A binder for this site has to satisfy a mostly helical surface where acidic side chains lie close to histidines and aliphatic groups, so it must cover nonpolar atoms without leaving charges stranded. The target is the RNA polymerase II subunit B1 CTD phosphatase RPAP2 homolog from Pteriomorphia, possibly a single domain of it, and the binder is a 118-residue nanobody.

Target sequence: MDKKKALEEKIRFQVECEKTAHLTVQRLLDNPVTEDFLIDSGRLIKPEHYDDVIEERAISHQCGYPVCPNSLANNFCSNECYNASNYYKSQLSTSPLWMRKNQKIPTLMLLSKPEARYV

Starting nanobody: QVQLQESGGGLVQAGGSLRLSCAASGTTYLFRKMGWYRQAPGKEREFVATIRIKGRTKYADSVKGRFTISRDNAKNTVYLQMNSLKPEDTAVYYCAVVPFFNKNVEYWGQGTQVTVSS

The two are predicted to dock like this:
């Protein structure tokens, strides 16, 4: 049955997309994450995935912005990291991961590196 | 798809120790939280302990200092070391996991019986 086989392949692809998103979130918990990886991650996750990254980093006393290496007691080490994190998050698509195959993916952009703003 | 299998329950005398294990299968990814809940006869299921992916723990007041939760991410397994057991700890212990993008427990184990005799 062509229709049954096509449905099974769609479900497998959705499962693989969800797996990739979970693994991406796990990698975004590293301290620190490279800018290239953070940019590449954007097409693999949704805003709610990024919210989980922020929360888990905060609980582990890391700055919520993944490319920032600073440790702190609260969610972000500075207003610059808070703003950079929100700027990144605002560029994430809310569409289902498995529906992005034929979509134009804008290049995600990052604000300046947090360590470049040391005072 | 995700399956949780508890082990390590049994009968033990008060003051004794047990170590529970729960292995997750059917996935290669890790969970944001893994934890243990318990249910005594005639009571509601209650929280015992959780551990987050980076190791932060939380315990119910009734078990603090006696129970230790840990996880082995390579084995996708969570453990509960139970020391200084009391008859009040008698319950079915359930493994529970919370994946990313979920706020609540999504998968439960079948449970393992712990019985503490005086």
């Amino acid at each position: 049955m062509d229709k049954k086989k096509a449905l099974e392949e769609k479900i497998r692809f959705q499962v693989e997309c969800e797996k990739t998103a979970h693994l991406t979130v796990q990698r975004l918990l590293d301290n620190p994450v490279t800018e290239d990886f953070l940019i590449d991650s954007g097409r693999l996750i949704k805003p709610e995935h990024y919210d989980d990254v922020i929360e888990e980093r905060a609980i582990s006393h890391q700055c919520g912005y993944p490319v920032c290496p600073n440790s702190l007691a609260n969610n972000f080490c500075s207003n610059e990291c808070y703003n950079a994190s929100n700027y990144y998050k605002s560029q994430l698509s809310t569409s289902p991961l498995w529906m992005r195959k034929n979509q134009k993916i804008p290049t995600l952009m990052l604000l300046s590196k947090p360590e470049a703003r040391y005072v | 798809q995700v399956q949780l299998q508890e082990s390590g329950g049994g009968l033990v005398q008060a003051g004794g120790s047990l170590r529970l294990s729960c292995a997750a299968s059917g996935t290669t990814y890790l969970f944001r939280k893994m934890g243990w809940y318990r249910q005594a006869p005639g009571k509601e299921r209650e929280f015992v302990a959780t551990i987050r992916i980076k190791g932060r723990t939380k315990y119910a007041d009734s078990v603090k200092g006696r129970f230790t939760i840990s996880r082995d991410n390579a084995k996708n397994t969570v453990y509960l070391q139970m020391n200084s057991l009391k008859p009040e700890d008698t319950a079915v212990y359930y493994c529970a996991v919370v994946p990313f993008f979920n706020k609540n427990v999504e998968y439960w184990g079948q449970g393992t019986q712990v019985t503490v005799s005086s």

All structures and binding effects here, however plausible, are computed predictions rather than measurements. Residues are numbered sequentially along each chain, without an antibody scheme. Substitutions are always in the nanobody, and each variant is compared with the parent sequence, the best design up to that point.

## Variant 1: R52Q

In CDR2, R52 forms salt bridges with the target's E55 and E56 and rests against E56 and I59. With glutamine in its place, the variant strongly underperforms in silico. No reliable binding pose emerges, probably because a neutral amide cannot replace the charge pairing.

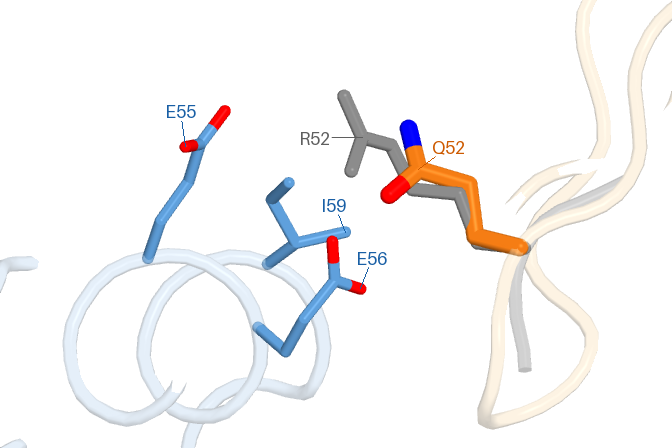
R52Q overlaid on the parent pose, with the old side chain in gray, the new one in orange and target residues E55, E56 and I59 in blue. The close-ups each come from a single predicted structure, whose polar contacts are dashed; the text follows the consensus of the predictions, so the two can differ.

## Variant 2: R52T and F101G

Threonine replaces the same arginine, while glycine replaces F101 of CDR3, which contacts target H49 and hydrogen-bonds through its backbone to target D52. The pair is predicted to impair binding severely, and the pose is uncertain. Losing the arginine could be enough to explain this, so little can be concluded about F101G.

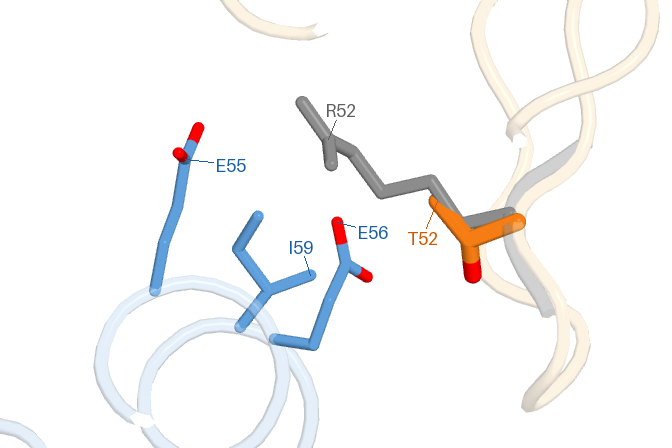
R52T on the parent pose, beside target E55, E56 and I59.

## Variant 3: L30G

L30 in CDR1 lies against target Q26 and makes a backbone hydrogen bond to it. Removing its side chain is predicted to be damaging. The complex is no longer well defined; glycine could still make the bond, but may leave the loop too flexible to hold it.

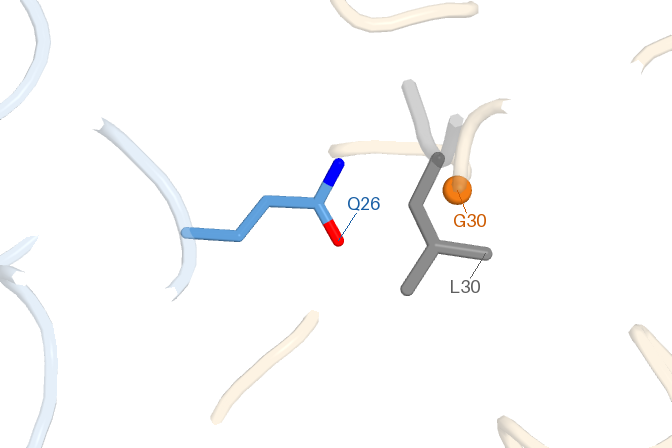
L30G next to target Q26.

## Variant 4: F100W

Tryptophan enlarges the ring of F100, a CDR3 residue that sits against the target's H22, V25 and D52. This variant underperforms in silico. It cannot be placed with confidence, perhaps because the indole is too bulky for the space.

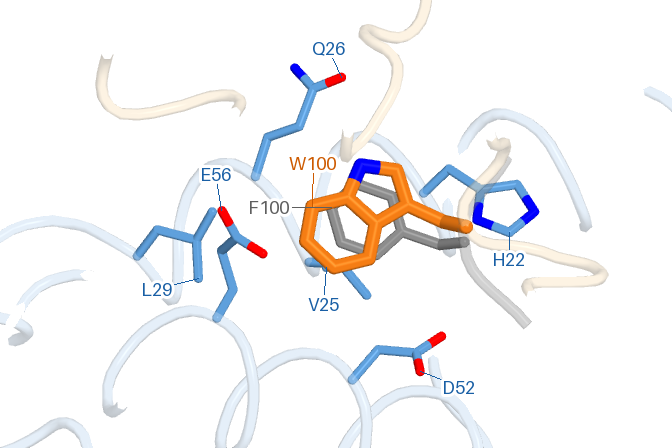
F100W among target H22, V25, Q26, L29, D52 and E56.

## Variant 5: Y29F

Y29 in CDR1 covers target K19, H22 and L23, and phenylalanine removes only its hydroxyl. The substitution is predicted to be highly damaging, with no dependable pose. The hydroxyl appears to matter, although the parent's contacts show no hydrogen bond that would explain why.

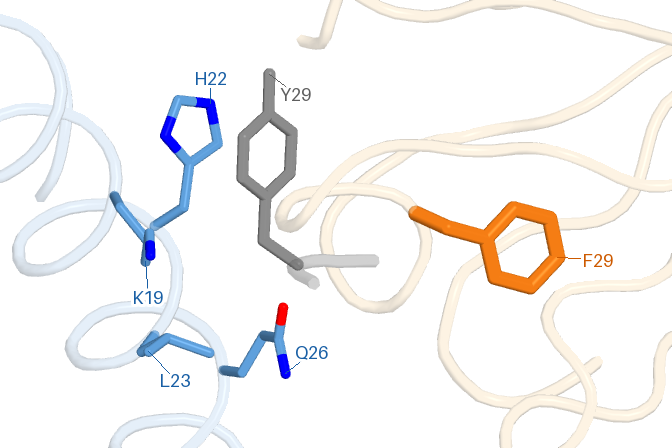
Y29F superimposed on the parent pose, with target K19, H22, L23 and Q26.

## Variant 6: F100A

Alanine takes away the ring that F100 presents to target H22, V25 and D52. This is predicted to impair binding, and the binding mode is unresolved. Since both a larger and a smaller residue do worse, phenylalanine seems to be about the size the site accepts.

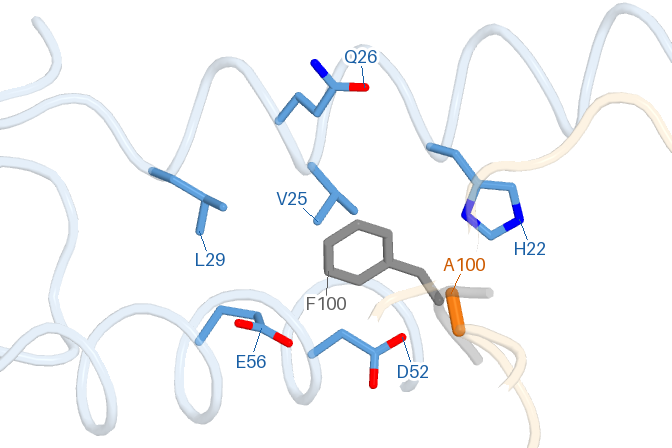
F100A facing target H22, V25, D52 and their neighbours.

## Variant 7: R32D and R52K

R32 in CDR1 forms salt bridges with target D52 and E55 and lies against D52 and E56. It becomes aspartate, while R52, the partner of target E55 and E56, becomes lysine. In silico, the combination underperforms by a wide margin and yields no credible pose. A carboxylate facing the acidic patch is probably repelled, and lysine may not reproduce arginine's geometry, but these effects cannot be separated.

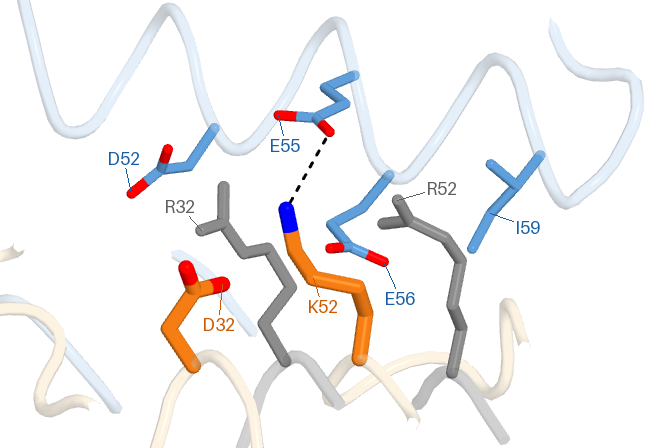
R32D and R52K with target D52, E55, E56 and I59.

## Variant 8: I53L and P99S

I53 in CDR2 contacts target Q26 and L29, whereas P99 in CDR3 only grazes target H22. Changing them to leucine and serine is predicted to impair binding greatly. No clear interface remains to inspect. Altered branching at position 53 or lost rigidity at 99 could be responsible.

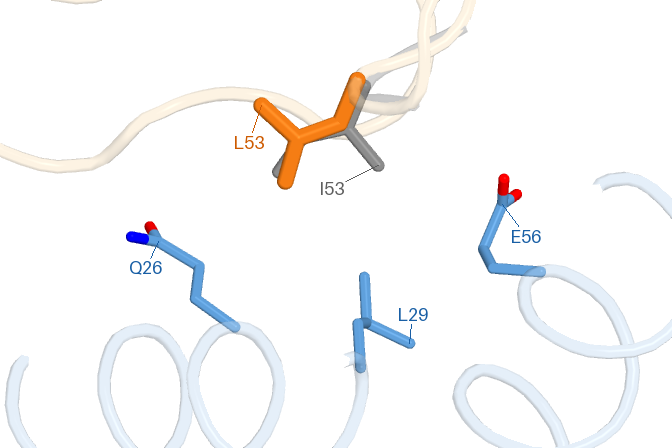
I53L on the parent pose, near target Q26, L29 and E56.

## Variant 9: T28L and F100A

Leucine replaces T28, a CDR1 residue that brushes target K19 and L23, and F100 again gives up the ring that meets target H22, V25 and D52. The result is predicted to be very damaging, without a trustworthy pose. The drop exceeds that of F100A alone, suggesting an added cost from T28L that threonine's faint contacts do not explain.

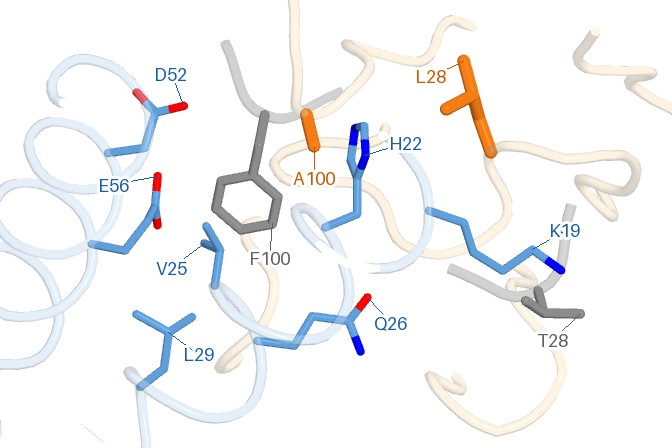
T28L and F100A overlaid on the parent pose, with target residues including K19, H22, V25 and D52.

## Variant 10: Y29H

Histidine offers a smaller, more polar ring where Y29 meets target K19, H22 and L23. The variant underperforms markedly in silico, and its placement is uncertain. Taken with Y29F, this suggests that the position needs both the size and the hydroxyl of tyrosine.

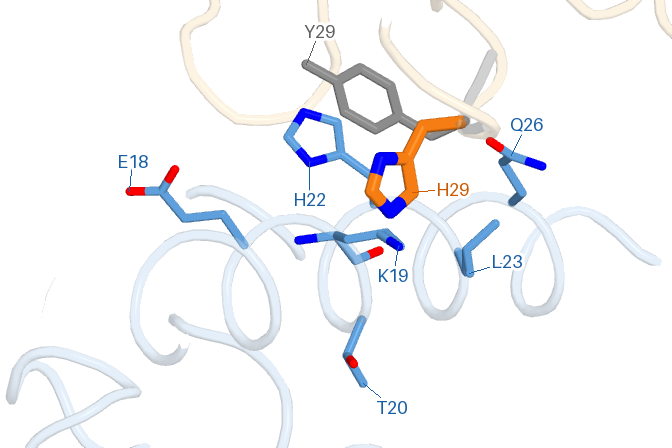
Y29H on the parent pose, with target K19, H22, L23 and nearby residues.

## Variant 11: R32K and F101P

Lysine keeps the charge that R32 directs at target D52 and E55, and proline replaces F101, which touches target H49 and bonds through its backbone to D52. Together they are predicted to improve binding, and both enter the parent sequence.

K32 now confines its contact and salt bridge to target D52. P101 lies against target E48 and H49 and, having no amide hydrogen, gives up the backbone bond. Lysine may pair more neatly with the aspartate, or CDR3 may settle better without the phenyl ring; neither substitution is tested alone.

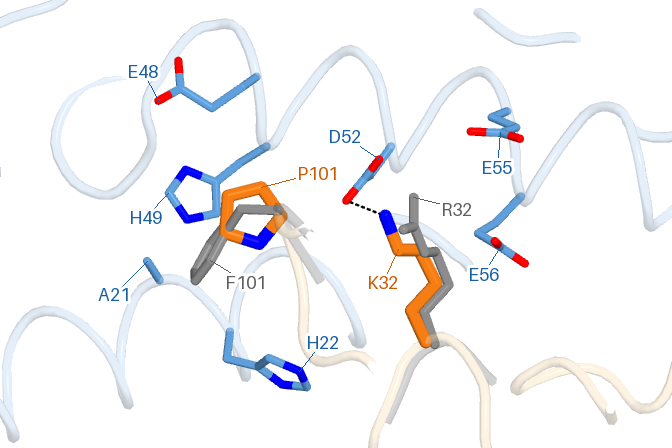
R32K and F101P with target residues including E48, H49, D52 and E55.

## Variant 12: I53H and R56F

In the new parent, I53 rests on target E56. R56, also in CDR2, contacts target I59 and hydrogen-bonds to its backbone and to target H61. Histidine and phenylalanine at these positions are predicted to be severely damaging, and no convincing complex results. Phenylalanine cannot make arginine's hydrogen bonds and histidine may fit poorly, so either could be the cause.

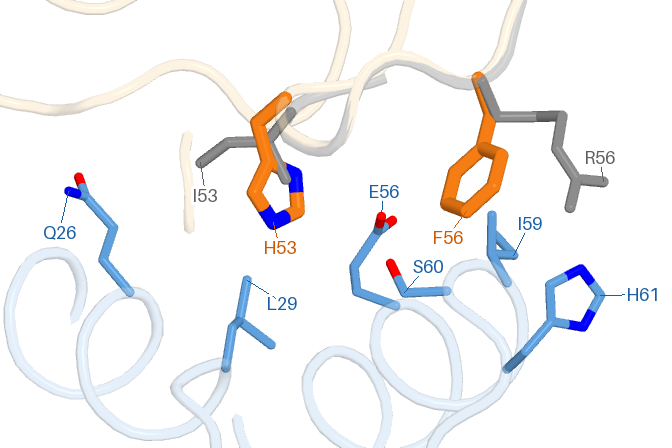
I53H and R56F on the parent pose, with target residues including E56, I59 and H61.

## Variant 13: T28P and P101K

T28, in marginal contact with target K19, becomes proline, and P101, against target E48 and H49, becomes lysine. This variant falls far short of the parent in silico. P28 gains firmer contact with K19, but K101 scarcely reaches target D52, and the nanobody's F100 loses its backbone bond to target H22 and its contact with target E56. CDR3 appears to be displaced, though either substitution may contribute.

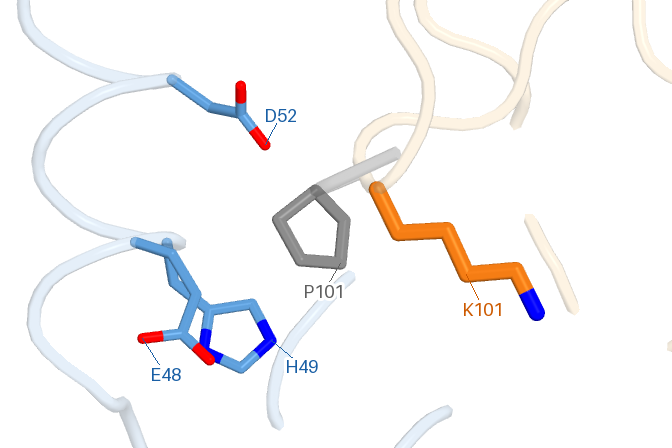
P101K beside target E48, H49 and D52.

## Variant 14: F31T

F31 in CDR1 makes only glancing contact with target H22. Threonine here is predicted to impair binding sharply, leaving the pose undetermined. So slight a contact does not account for the loss; the ring may instead support the nanobody's own loops.

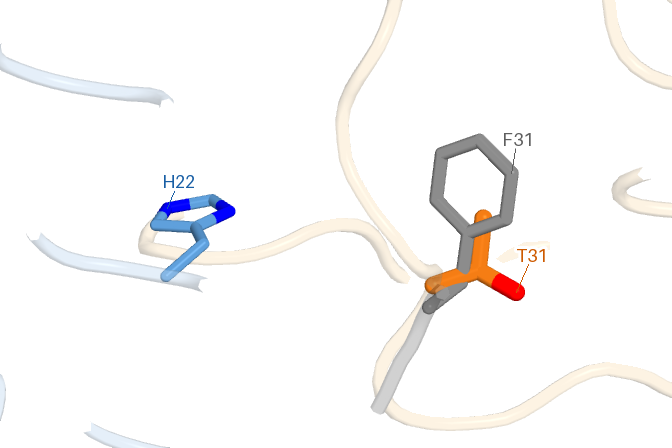
F31T near target H22.

## Variant 15: P101G

Glycine removes the ring that P101 sets against target E48 and H49. The variant strongly outperforms the parent in silico, and G101 is carried forward with K32.

G101 restores the backbone hydrogen bond to target D52. Elsewhere, the nanobody's Y29 regains contact with target L23 and its K54 forms a salt bridge with target D30, while F100 loses contact with target E56. Glycine probably lets the backbone reach the aspartate with no side chain to accommodate. This also points to R52T as the likely problem in variant 2, although the parent differed.

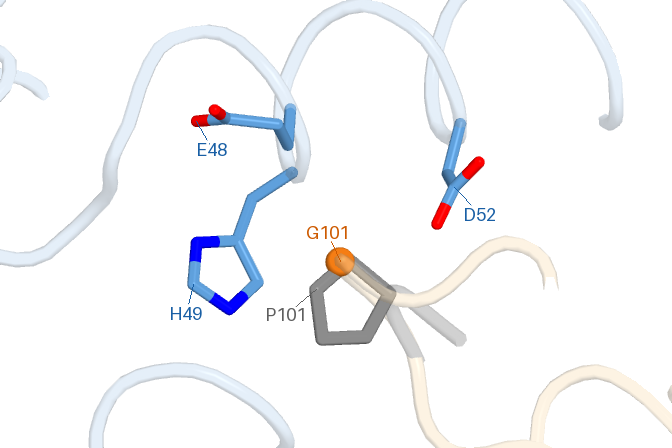
P101G with target E48, H49 and D52.

## Variant 16: T28D and G101Q

Aspartate replaces T28, which just reaches target K19, and glutamine replaces G101, whose backbone bonds to target D52. The pair is predicted to be strongly damaging.

Q101 keeps that bond, contacts target E48 and H49, and adds hydrogen bonds to D52 and the E48 backbone. The nanobody's I53 also gains contact with target L29. However, its R52 and K54 lose their salt bridges to target E55 and D30 respectively, and K32 no longer lies snugly against D52. Local gains seem to come at the expense of charge pairing elsewhere, though the cost cannot be assigned to one substitution.

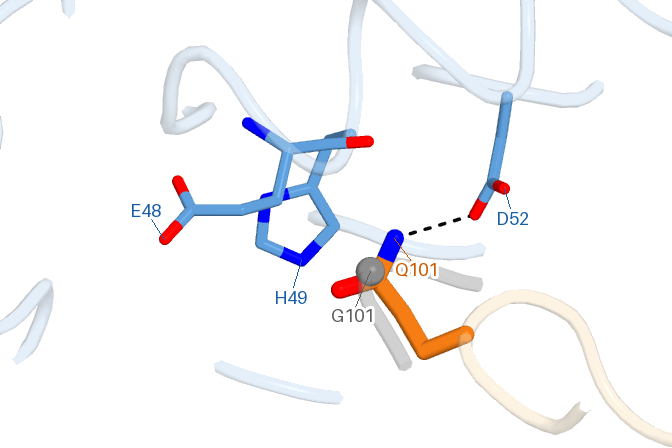
G101Q facing target E48, H49 and D52.

## Variant 17: R52G

R52 still pairs with target E55 and E56 and touches I59, and glycine deletes its whole side chain. The variant underperforms heavily in silico, with no reliable pose. The arginine's salt bridges appear to remain important in this parent too.

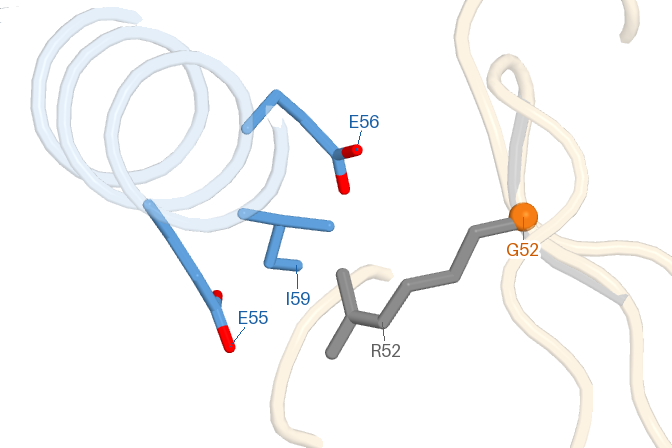
R52G overlaid on the parent pose, with target E55, E56 and I59.

## Variant 18: K54F and P99A

K54 in CDR2 lies on target L29 and pairs with target D30, while P99 skims target H22 and D52. Substituting phenylalanine and alanine is predicted to impair binding substantially, and the complex is poorly defined. The lost salt bridge is one plausible cause and a looser CDR3 another.

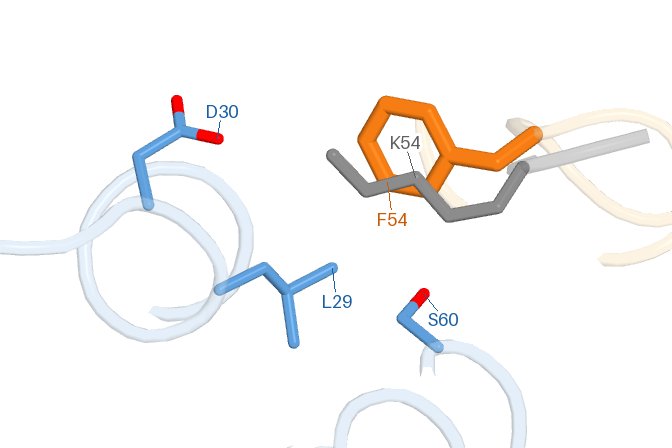
K54F on the parent pose, near target L29, D30 and S60.

## Variant 19: L30N

Asparagine puts a polar group of similar size in place of L30, which contacts target Q26 and bonds to it through the backbone. The substitution is predicted to be tolerated, with essentially no change, and the parent keeps leucine. N30 retains the hydrogen bond but loses the packing. Alongside L30G, this suggests that a well-held backbone matters more here than a hydrophobic side chain.

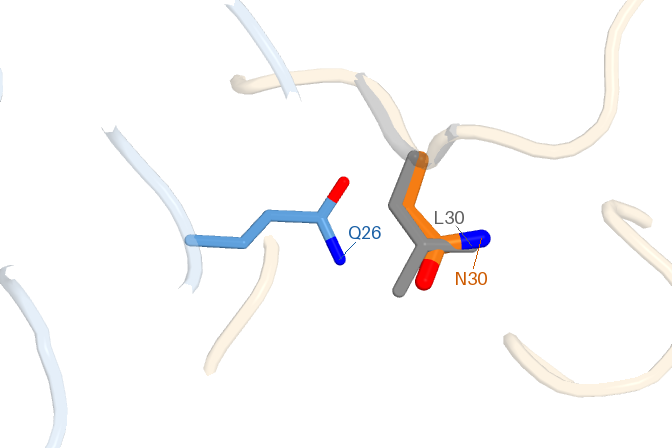
L30N next to target Q26.

## The resulting design

The best design is variant 15, which differs from the start by R32K and F101G. It far outperforms the starting nanobody in silico, and its interface is modelled with confidence.

Final sequence: QVQLQESGGGLVQAGGSLRLSCAASGTTYLFKKMGWYRQAPGKEREFVATIRIKGRTKYADSVKGRFTISRDNAKNTVYLQMNSLKPEDTAVYYCAVVPFGNKNVEYWGQGTQVTVSS

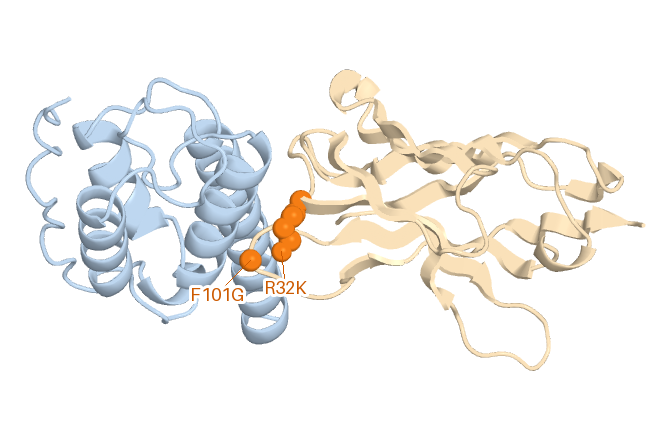
The final complex, with the target in pale blue, the nanobody in pale orange and the substituted positions 32 and 101 as orange spheres.

## What the target wants from a binder

The predictions favor positive side chains opposite the target's carboxylates: nanobody R52 against target E55 and E56, K32 against target D52, and K54 against target D30. The evidence is strongest for R52, where every variant with a replacement fares far worse. Around target H22, they favor tyrosine at nanobody position 29 and phenylalanine at 100, and even close aromatic relatives fall short. The nanobody's I53 and R56 add contact with target E56 and I59, though neither is tested alone.

Backbone hydrogen bonds also carry the modelled interface. Glycine is the preferred way for position 101 to reach target D52, while position 30 bonds to target Q26 as leucine or asparagine but does worse as glycine.

The predictions argue against neutralizing or reversing the charges facing the acidic patch, resizing the aromatic residues, or adding local contacts at the cost of salt bridges. They also counsel care with nanobody residues that hardly meet the target: F31T is costly by itself, and every variant that alters T28 or P99, always with a second substitution, underperforms.